# Mutating a nanobody against an antibiotic biosynthesis monooxygenase

The target was an antibiotic biosynthesis monooxygenase from Bacteroidota, or possibly one domain of it.

Target sequence: MKKLTIVAKLKAQKGKESETRKALEALIPITLKEEGCLEYRLHVNTDNEGEFMFYENWTSHDLWQKHMNNTHLQDFVAKMDQFVDGDIDLSTWFEG

Starting nanobody, numbered sequentially along the chain: QVQLVESGGGLVQAGASLRLSCAASGSFDGITLAIVGWYRQAPGKQRELVAAINVDLGTTNYADSVKGRFTISRDRAKNMVYLQMNSLKPEDTAVYYCNFAFTRGGRLRSSWGQGTQVTVSS

Folding the sequences together gives this model.
């Protein structure tokens, strides 16, 4: 199985930067325990404290899809319109 | 665009069953991740996940409060997702929403239905 890299980028609504950061940080310890999670690291944009990026590595696409179906991730997705501005920019990559 | 319409809600007695339906329509071209979830919101409470299904893989997840009573399923040919709710309790009273979370064109987005009311009387 090919290792899968995920880059997920999002922007907090104005005034919701701290709330958004806390919601994203809460995903980390749970996600790191999931089968197939190799790396799950939150980054903050150097020019905008309200823009965030997850850099993720997974052992397979199927295990990443299972992560996306897990309750903690779906709970985040259901609530994100309260503090995230727009959609999440999410791209998938293989090592070249 | 993907649109969702829920149906099947109503008023029932405790212990009864209901089956909710979520009908999806619109364009599905280019979708690479497809997860449908049922959520519920009681008055004065936050919206909470009830059950979710990956429509391609068939894998499911359930909230602890509904395990053993509720079953989520899909009919891929009809673009339908169902929630079979057995042994209903007054605490299951809520507006139930379906959500379609998907990736297309490098964006993760979701679409919500308008909701269907479920009321369980004692």
């Amino acid at each position: 199985m090919k290792k899968l890299t995920i880059v997920a980028k999002l922007k907090a609504q104005k005034g919701k930067e701290s709330e958004t950061r806390k919601a994203l940080e809460a995903l980390i310890p749970i996600t790191l325990k999931e089968e197939g999670c190799l790396e799950y690291r939150l980054h903050v944009n150097t020019d905008n404290e309200g823009e965030f990026m997850f850099y993720e590595n997974w052992t397979s696409h199927d295990l990443w899809q299972k992560h996306m179906n897990n309750t903690h991730l779906q709970d985040f997705v259901a609530k994100m319109d309260q503090f995230v501005d727009g959609d999440i920019d999410l791209s998938t990559w293989f090592e070249g | 665009q993907v649109q969702l319409v829920e149906s099947g809600g109503g008023l029932v007695q405790a212990g009864a069953s209901l089956r909710l339906s979520c009908a999806a329509s619109g364009s599905f071209d280019g979708i690479t991740l497809a997860i449908v979830g049922w959520y519920r919101q009681a008055p004065g409470k936050q919206r909470e996940l009830v059950a979710a299904i990956n429509v391609d893989l068939g894998t499911t997840n359930y909230a602890d409060s509904v395990k053993g009573r509720f079953t989520i399923s899909r009919d891929r040919a009809k673009n339908m997702v169902y929630l079979q709710m057995n042994s209903l309790k007054p605490e299951d009273t809520a507006v139930y929403y379906c959500n379609f979370a998907f990736t297309r064109g490098g964006r993760l987005r979701s679409s919500w239905g308008q909701g269907t009311q479920v009321t369980v009387s004692s």

All structures and binding outcomes here were predicted by computer, not measured in an assay.

Round 1. T103I, in CDR3, was predicted to be beneficial and gave a new parent. The threonine had only grazed target L90, whereas isoleucine rested against both L90 and W64. Replacing a hydroxyl with more hydrocarbon probably suited this nonpolar patch of the target.

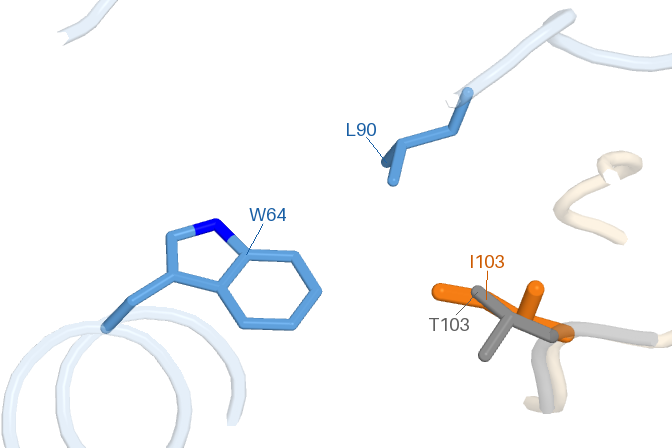
T103I beside target W64 and L90, with the old side chain in gray, the new one in orange and target residues in blue. The close-ups each come from a single predicted structure, whose polar contacts are dashed; the discussion ignores those that don't recur across predictions.

Round 2. A101K, also in CDR3, made the nanobody less likely to bind, by the model, and was dropped. Alanine had lightly touched target Q74 and V77. Lysine leaned on V77 but found no partner for its charge, while binder T59 lost its backbone hydrogen bond to target N69 and binder R107 left target D87. The long side chain may have nudged the nanobody out of position.

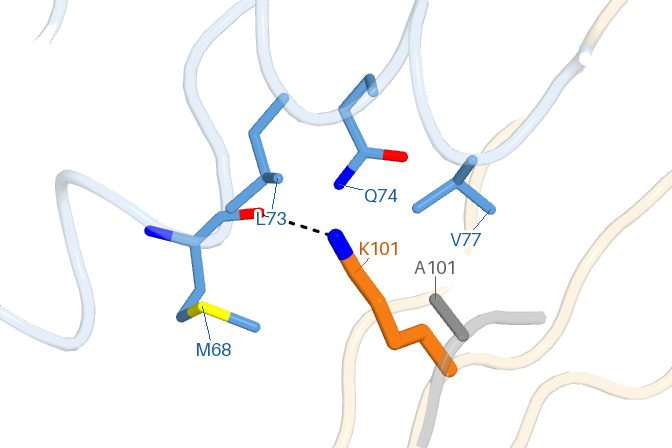
A101K with target M68, L73, Q74 and V77.

Round 3. I35N+R107I+L108N was predicted to be strongly deleterious, so the parent stayed. In the parent, I35 in CDR1 lay against target M68, N69 and Q74. In CDR3, R107 formed a salt bridge with target D89, and L108 sat among target M68, I88 and L90. The mutant could not be placed reliably on the target. Losing hydrophobic side chains and a charge pair together was a plausible cause, though no single mutation could be blamed.

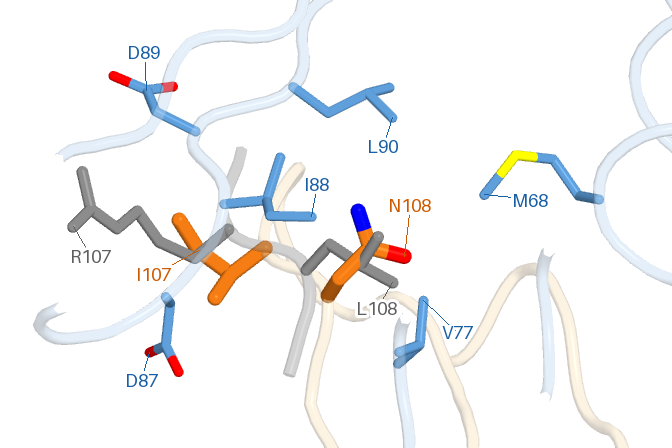
L108N and R107I with target M68, V77, D87, I88, D89 and L90.

Round 4. The model rated T59S, in CDR2, as neutral, and it was not kept. Threonine had made a backbone hydrogen bond to target N69, which serine merely brushed. Neither that bond nor the threonine methyl group seemed essential in this parent.

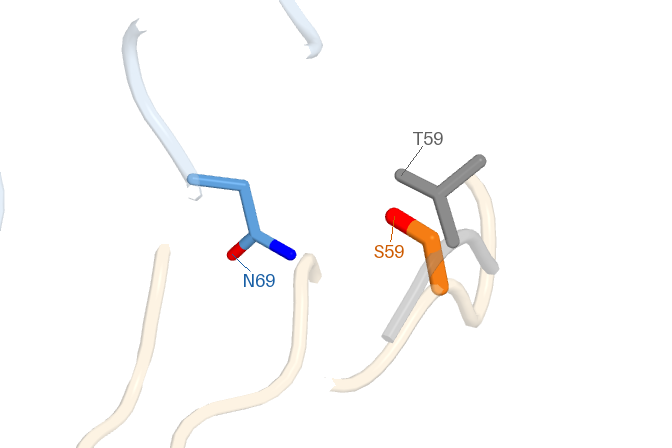
T59S next to target N69.

Round 5. With I103L+L108F+R109H, the nanobody was more likely to bind, by the model, and this mutant became the parent. F108 retained the leucine's contacts and its backbone hydrogen bond to target I88, while reaching farther to V77 and M80. L103 kept target L90 but lost W64, and H109 replaced the salt bridge to target D87 with a hydrogen bond. Elsewhere, framework Y39 gained a hydrogen bond to target Q74 as binder I35 lost touch with it. Better filling of the hydrophobic surface by the ring was an attractive explanation, but this round alone could not separate the mutations.

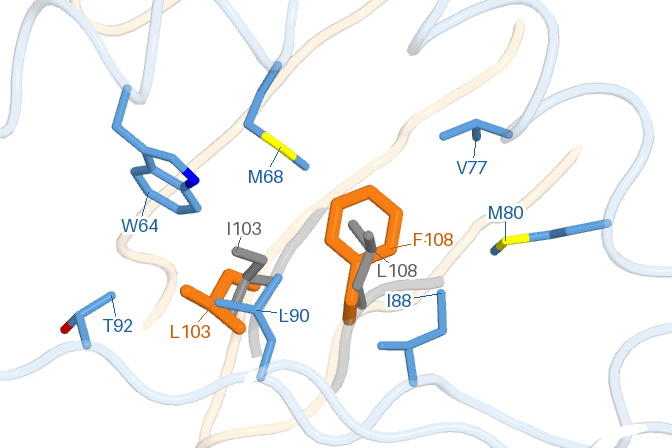
L108F and I103L with target W64, M68, V77, M80, I88 and L90.

Round 6. The reversion F108L was predicted to be deleterious, and phenylalanine stayed. Leucine preserved the backbone bond and the contacts with target M68 and I88, but fell short of V77, M80 and L90. Tested on its own, this change supported the value of the larger aromatic side chain.

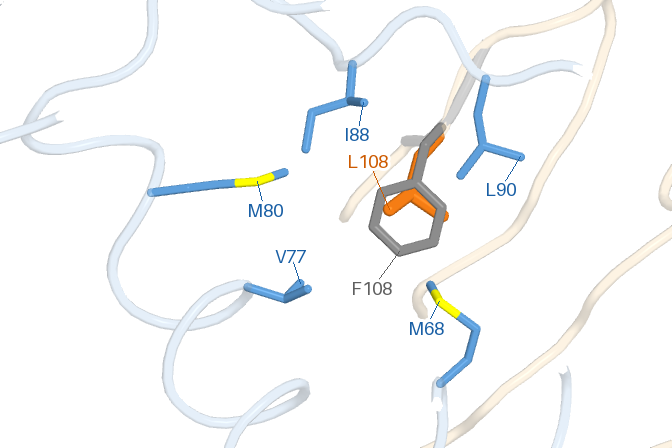
F108L among target M68, V77, M80, I88 and L90.

Round 7. N54Y, in CDR2, left the nanobody much less likely to bind, by the model, and was discarded. Asparagine had made only glancing contact with target Q65 and N69. Tyrosine lay against both and hydrogen-bonded to Q65, while binder L57 lost its contact with Q65. These contacts did not explain so large a setback, although the ring may have been too bulky for the site.

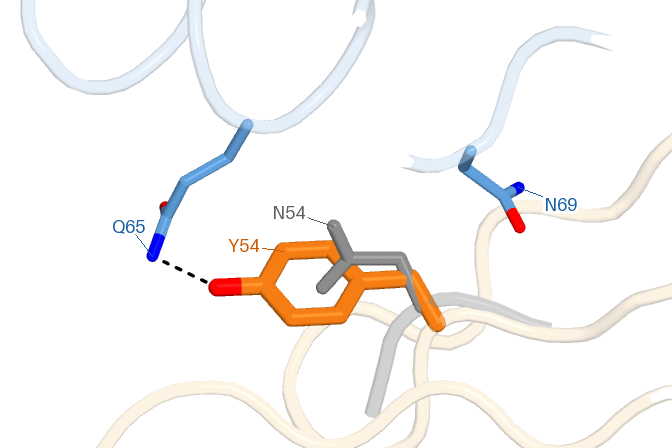
N54Y with target Q65 and N69.

Round 8. L33I, in CDR1, was deleterious in the prediction, leaving the parent unchanged. Leucine had touched target W64, Q65 and M68, and isoleucine no longer reached M68. Since the two are isomers, shape probably mattered: isoleucine branches closer to the backbone.

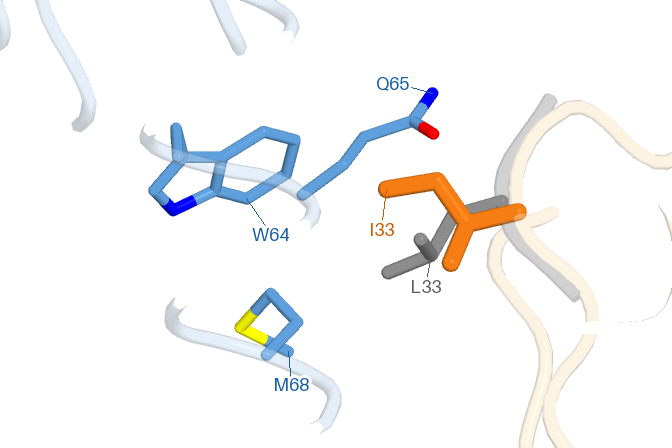
L33I facing target W64, Q65 and M68.

Round 9. The model found N54R strongly deleterious, and it was set aside. Arginine lay along target Q65, which asparagine had only skimmed, and binder L57 again lost that contact. A salt bridge appearing between binder R47 and target D81 did not rescue the design. Like tyrosine, arginine may have been too large here.

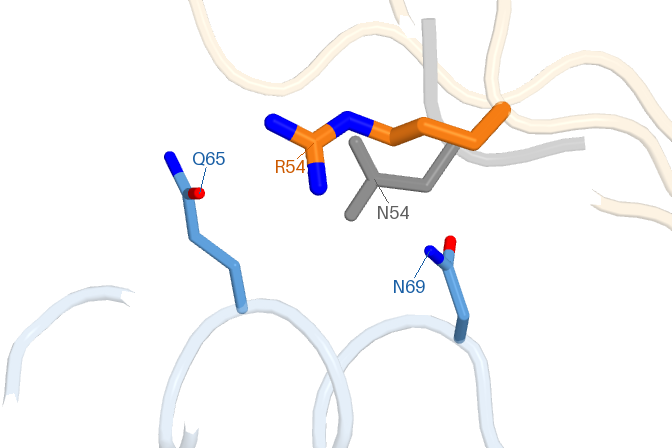
N54R with target Q65 and N69.

Round 10. L57I+G106N was predicted to be neutral and was not carried forward. In CDR2, isoleucine had a looser contact with target Q65 than leucine did. In CDR3, asparagine kept the glycine's backbone hydrogen bond to target L90 and added a contact with S91. The effects may have been small, or may have cancelled.

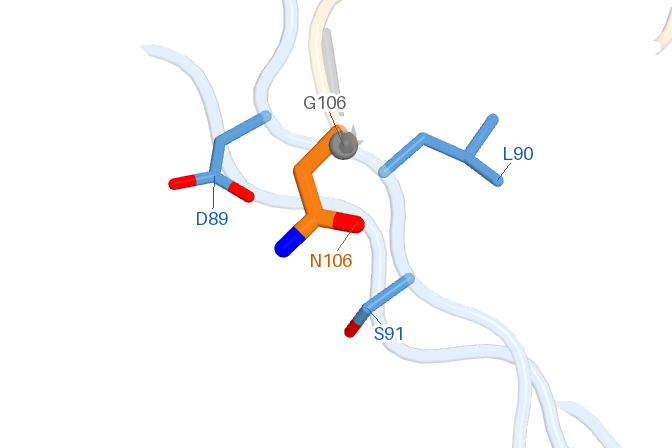
G106N alongside target D89, L90 and S91.

Round 11. I53E+L103Y+H109K was less likely to bind than the parent, by the model, and was rejected. In CDR2, I53 had grazed target N69, but glutamate found no lasting partner. Y103 stayed against target L90 and added a hydrogen bond to its backbone, while K109 touched target D87 without the histidine's hydrogen bond. The salt bridge from binder R47 to target D81 appeared, but binder I35 lost target M68 and N69, and binder Y39 lost its bond to the target Q74 backbone. These wider losses may have outweighed the gains.

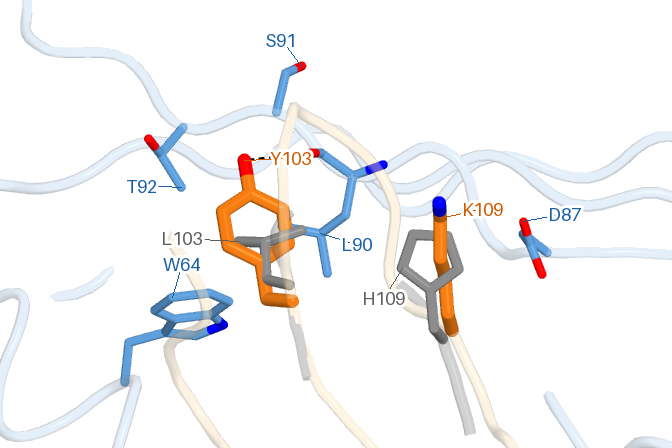
L103Y and H109K with target W64, D87, L90, S91 and T92.

Round 12. N61S+H109R proved beneficial in the prediction and was adopted as the parent. In CDR2, serine kept the asparagine's hydrogen bond to the backbone of target N69 but gave up the one to T71. Arginine restored the salt bridge with target D87, and binder N54 gained a backbone hydrogen bond to target N69. Either the charge pair or a better-seated CDR2 could have accounted for the gain.

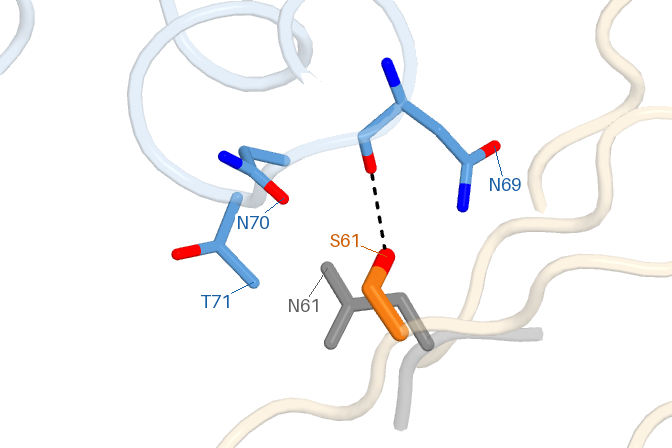
N61S near target N69, N70 and T71.

Round 13. A strongly deleterious effect was predicted for I35L+L57D, which was dropped. L35 held target M68 and N69 but missed Q74, which isoleucine had reached in this parent. D57 lost the leucine's contact with target Q65 and made no stable replacement, and binder N54 lost its hydrogen bond to Q65. Both the altered shape and the unpaired charge may have contributed.

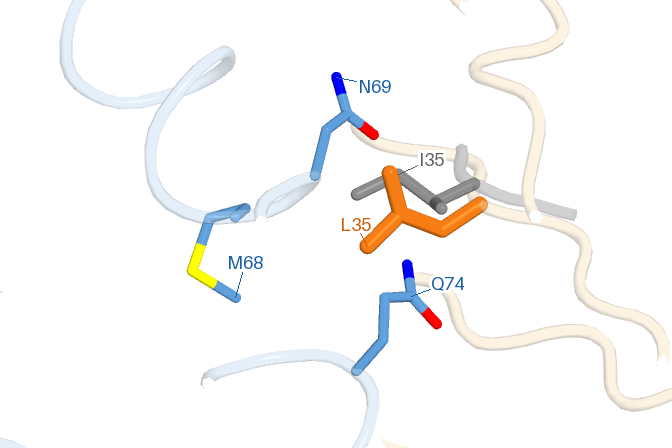
I35L with target M68, N69 and Q74.

Round 14. S110F, in CDR3, made binding much less likely, by the model, so serine was retained. Serine had scarcely met target V77, whereas the new ring settled on V77 and M80. Binder F108 lost those same contacts, and binder N54 lost its backbone bond to target N69. The rings apparently competed for one surface.

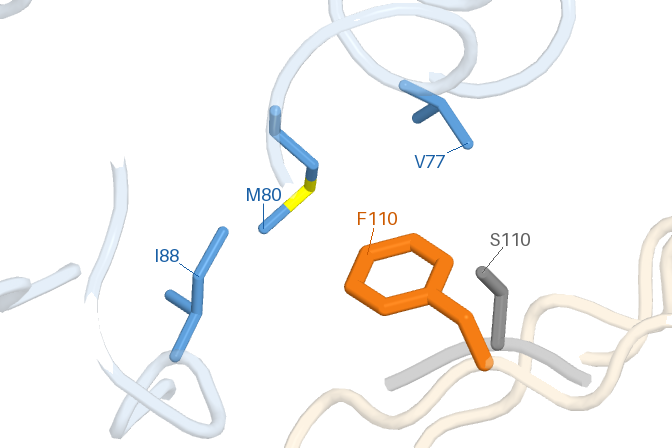
S110F beside target V77, M80 and I88.

Round 15. S61Y was predicted to be highly deleterious and was not kept. Tyrosine traded the serine's bond to the target N69 backbone for a hydrogen bond and close contact with T71. Framework L49 lost its own contact with T71, and binder N54 lost its bonds to target Q65 and N69. The ring probably crowded an area that the smaller serine and asparagine had fitted.

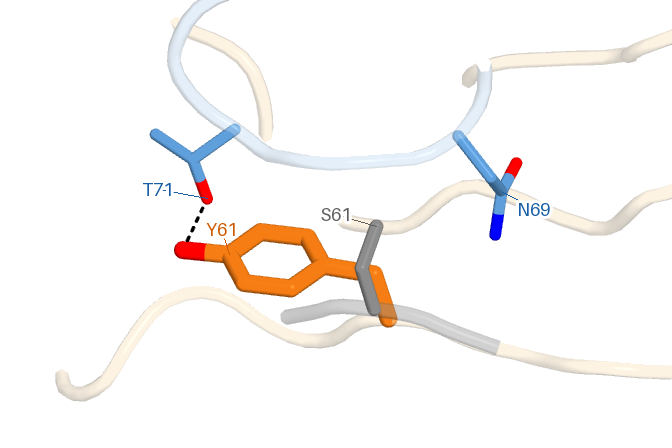
S61Y with target N69 and T71.

Round 16. By the model, N54K+G106I was far less likely to bind, and the parent was retained. N54 had hydrogen-bonded to target Q65 and N69, and G106 to the backbone of target L90. The mutant gave no trustworthy arrangement, so its contacts could not be read. Lysine may have shared arginine's difficulty at 54, or the branched isoleucine may have strained CDR3.

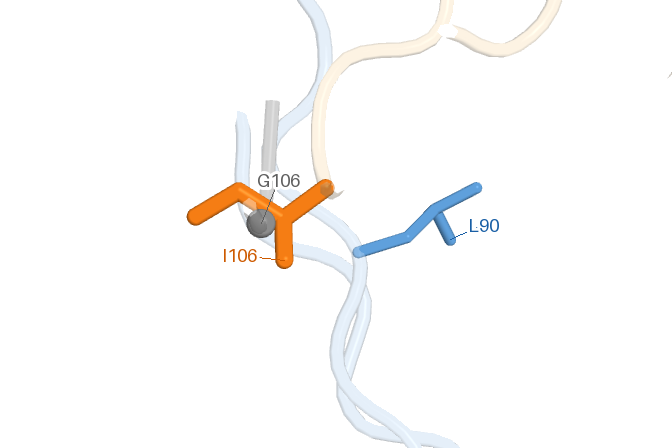
G106I next to target L90.

Round 17. L103V+F108L was strongly deleterious in the prediction and was discarded. The shorter valine lost the contact with target L90, and L108 failed to reach target V77 and M80. Binder L33 also left target W64, and binder L49 left target Q74. A salt bridge gained between binder R107 and target D89 did not compensate. Shrinking both side chains probably left the hydrophobic surface underfilled.

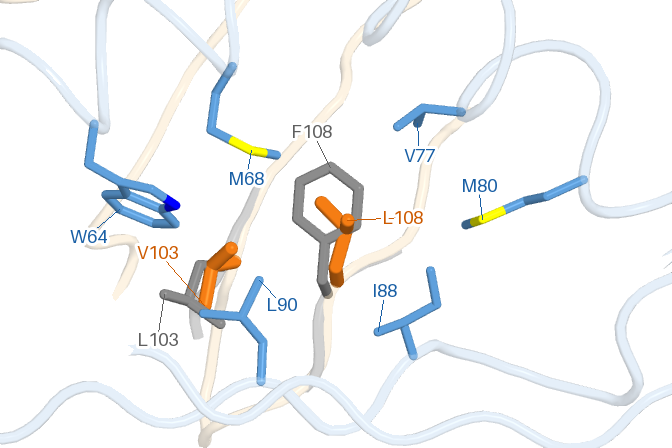
F108L and L103V with target W64, M68, V77, M80, I88 and L90.

Round 18. N54L was predicted to be beneficial and became the parent. Leucine gave up the asparagine's hydrogen bond to target Q65 but kept the backbone bond to N69, and it nestled against both residues. A medium-sized nonpolar side chain seemed to fit where the larger tyrosine and arginine, tried in an earlier parent, had not.

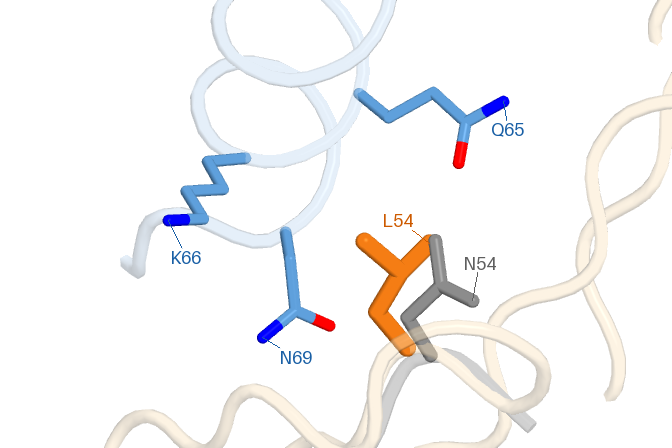
N54L with target Q65, K66 and N69.

The best design overall came from round 18 and differed from the start by N54L+N61S+T103L+L108F. It had a confidently modelled interface and was far more likely to bind than the starting nanobody, by the model.

Final sequence: QVQLVESGGGLVQAGASLRLSCAASGSFDGITLAIVGWYRQAPGKQRELVAAILVDLGTTSYADSVKGRFTISRDRAKNMVYLQMNSLKPEDTAVYYCNFAFLRGGRFRSSWGQGTQVTVSS

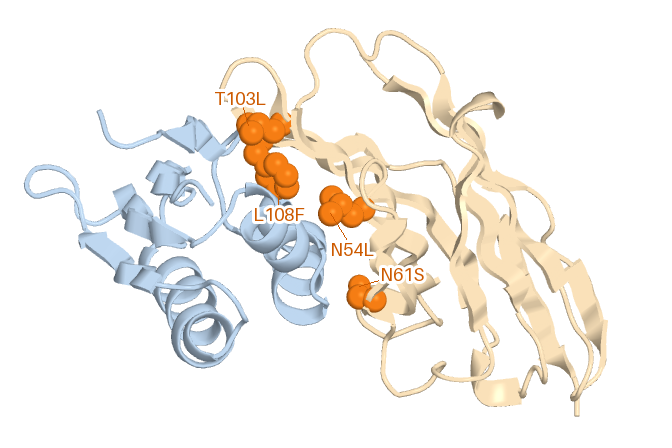
The whole final complex, with the target in pale blue, the nanobody in pale orange and side chains that differ from the start as orange spheres.

Against this target, the predictions favored a well-filled hydrophobic patch under CDR3. Phenylalanine at binder position 108 spanned target M68, V77, M80, I88 and L90, with leucine or isoleucine at 103 covering L90. The backbones of binder 106 and 108 bonded to the target strand at L90 and I88, and binder R109 paired with target D87, although its benefit was never isolated.

Along the target's helices, the predictions favored side chains of the right size and shape. Binder L33 and I35 met target M68, leucine at binder 54 lay against target Q65 and N69, and a small polar residue at 61 bonded to the N69 backbone. Framework Y39, L49 and W112 completed the interface around target T71, Q74 and A78.

The predictions argued against tyrosine or arginine at binder 54, tyrosine at 61, lysine at 101, isoleucine at 33, a smaller side chain at 108 and a competing ring at 110. A new hydrogen bond or salt bridge was no guarantee of improvement, especially when neighboring residues lost their own contacts.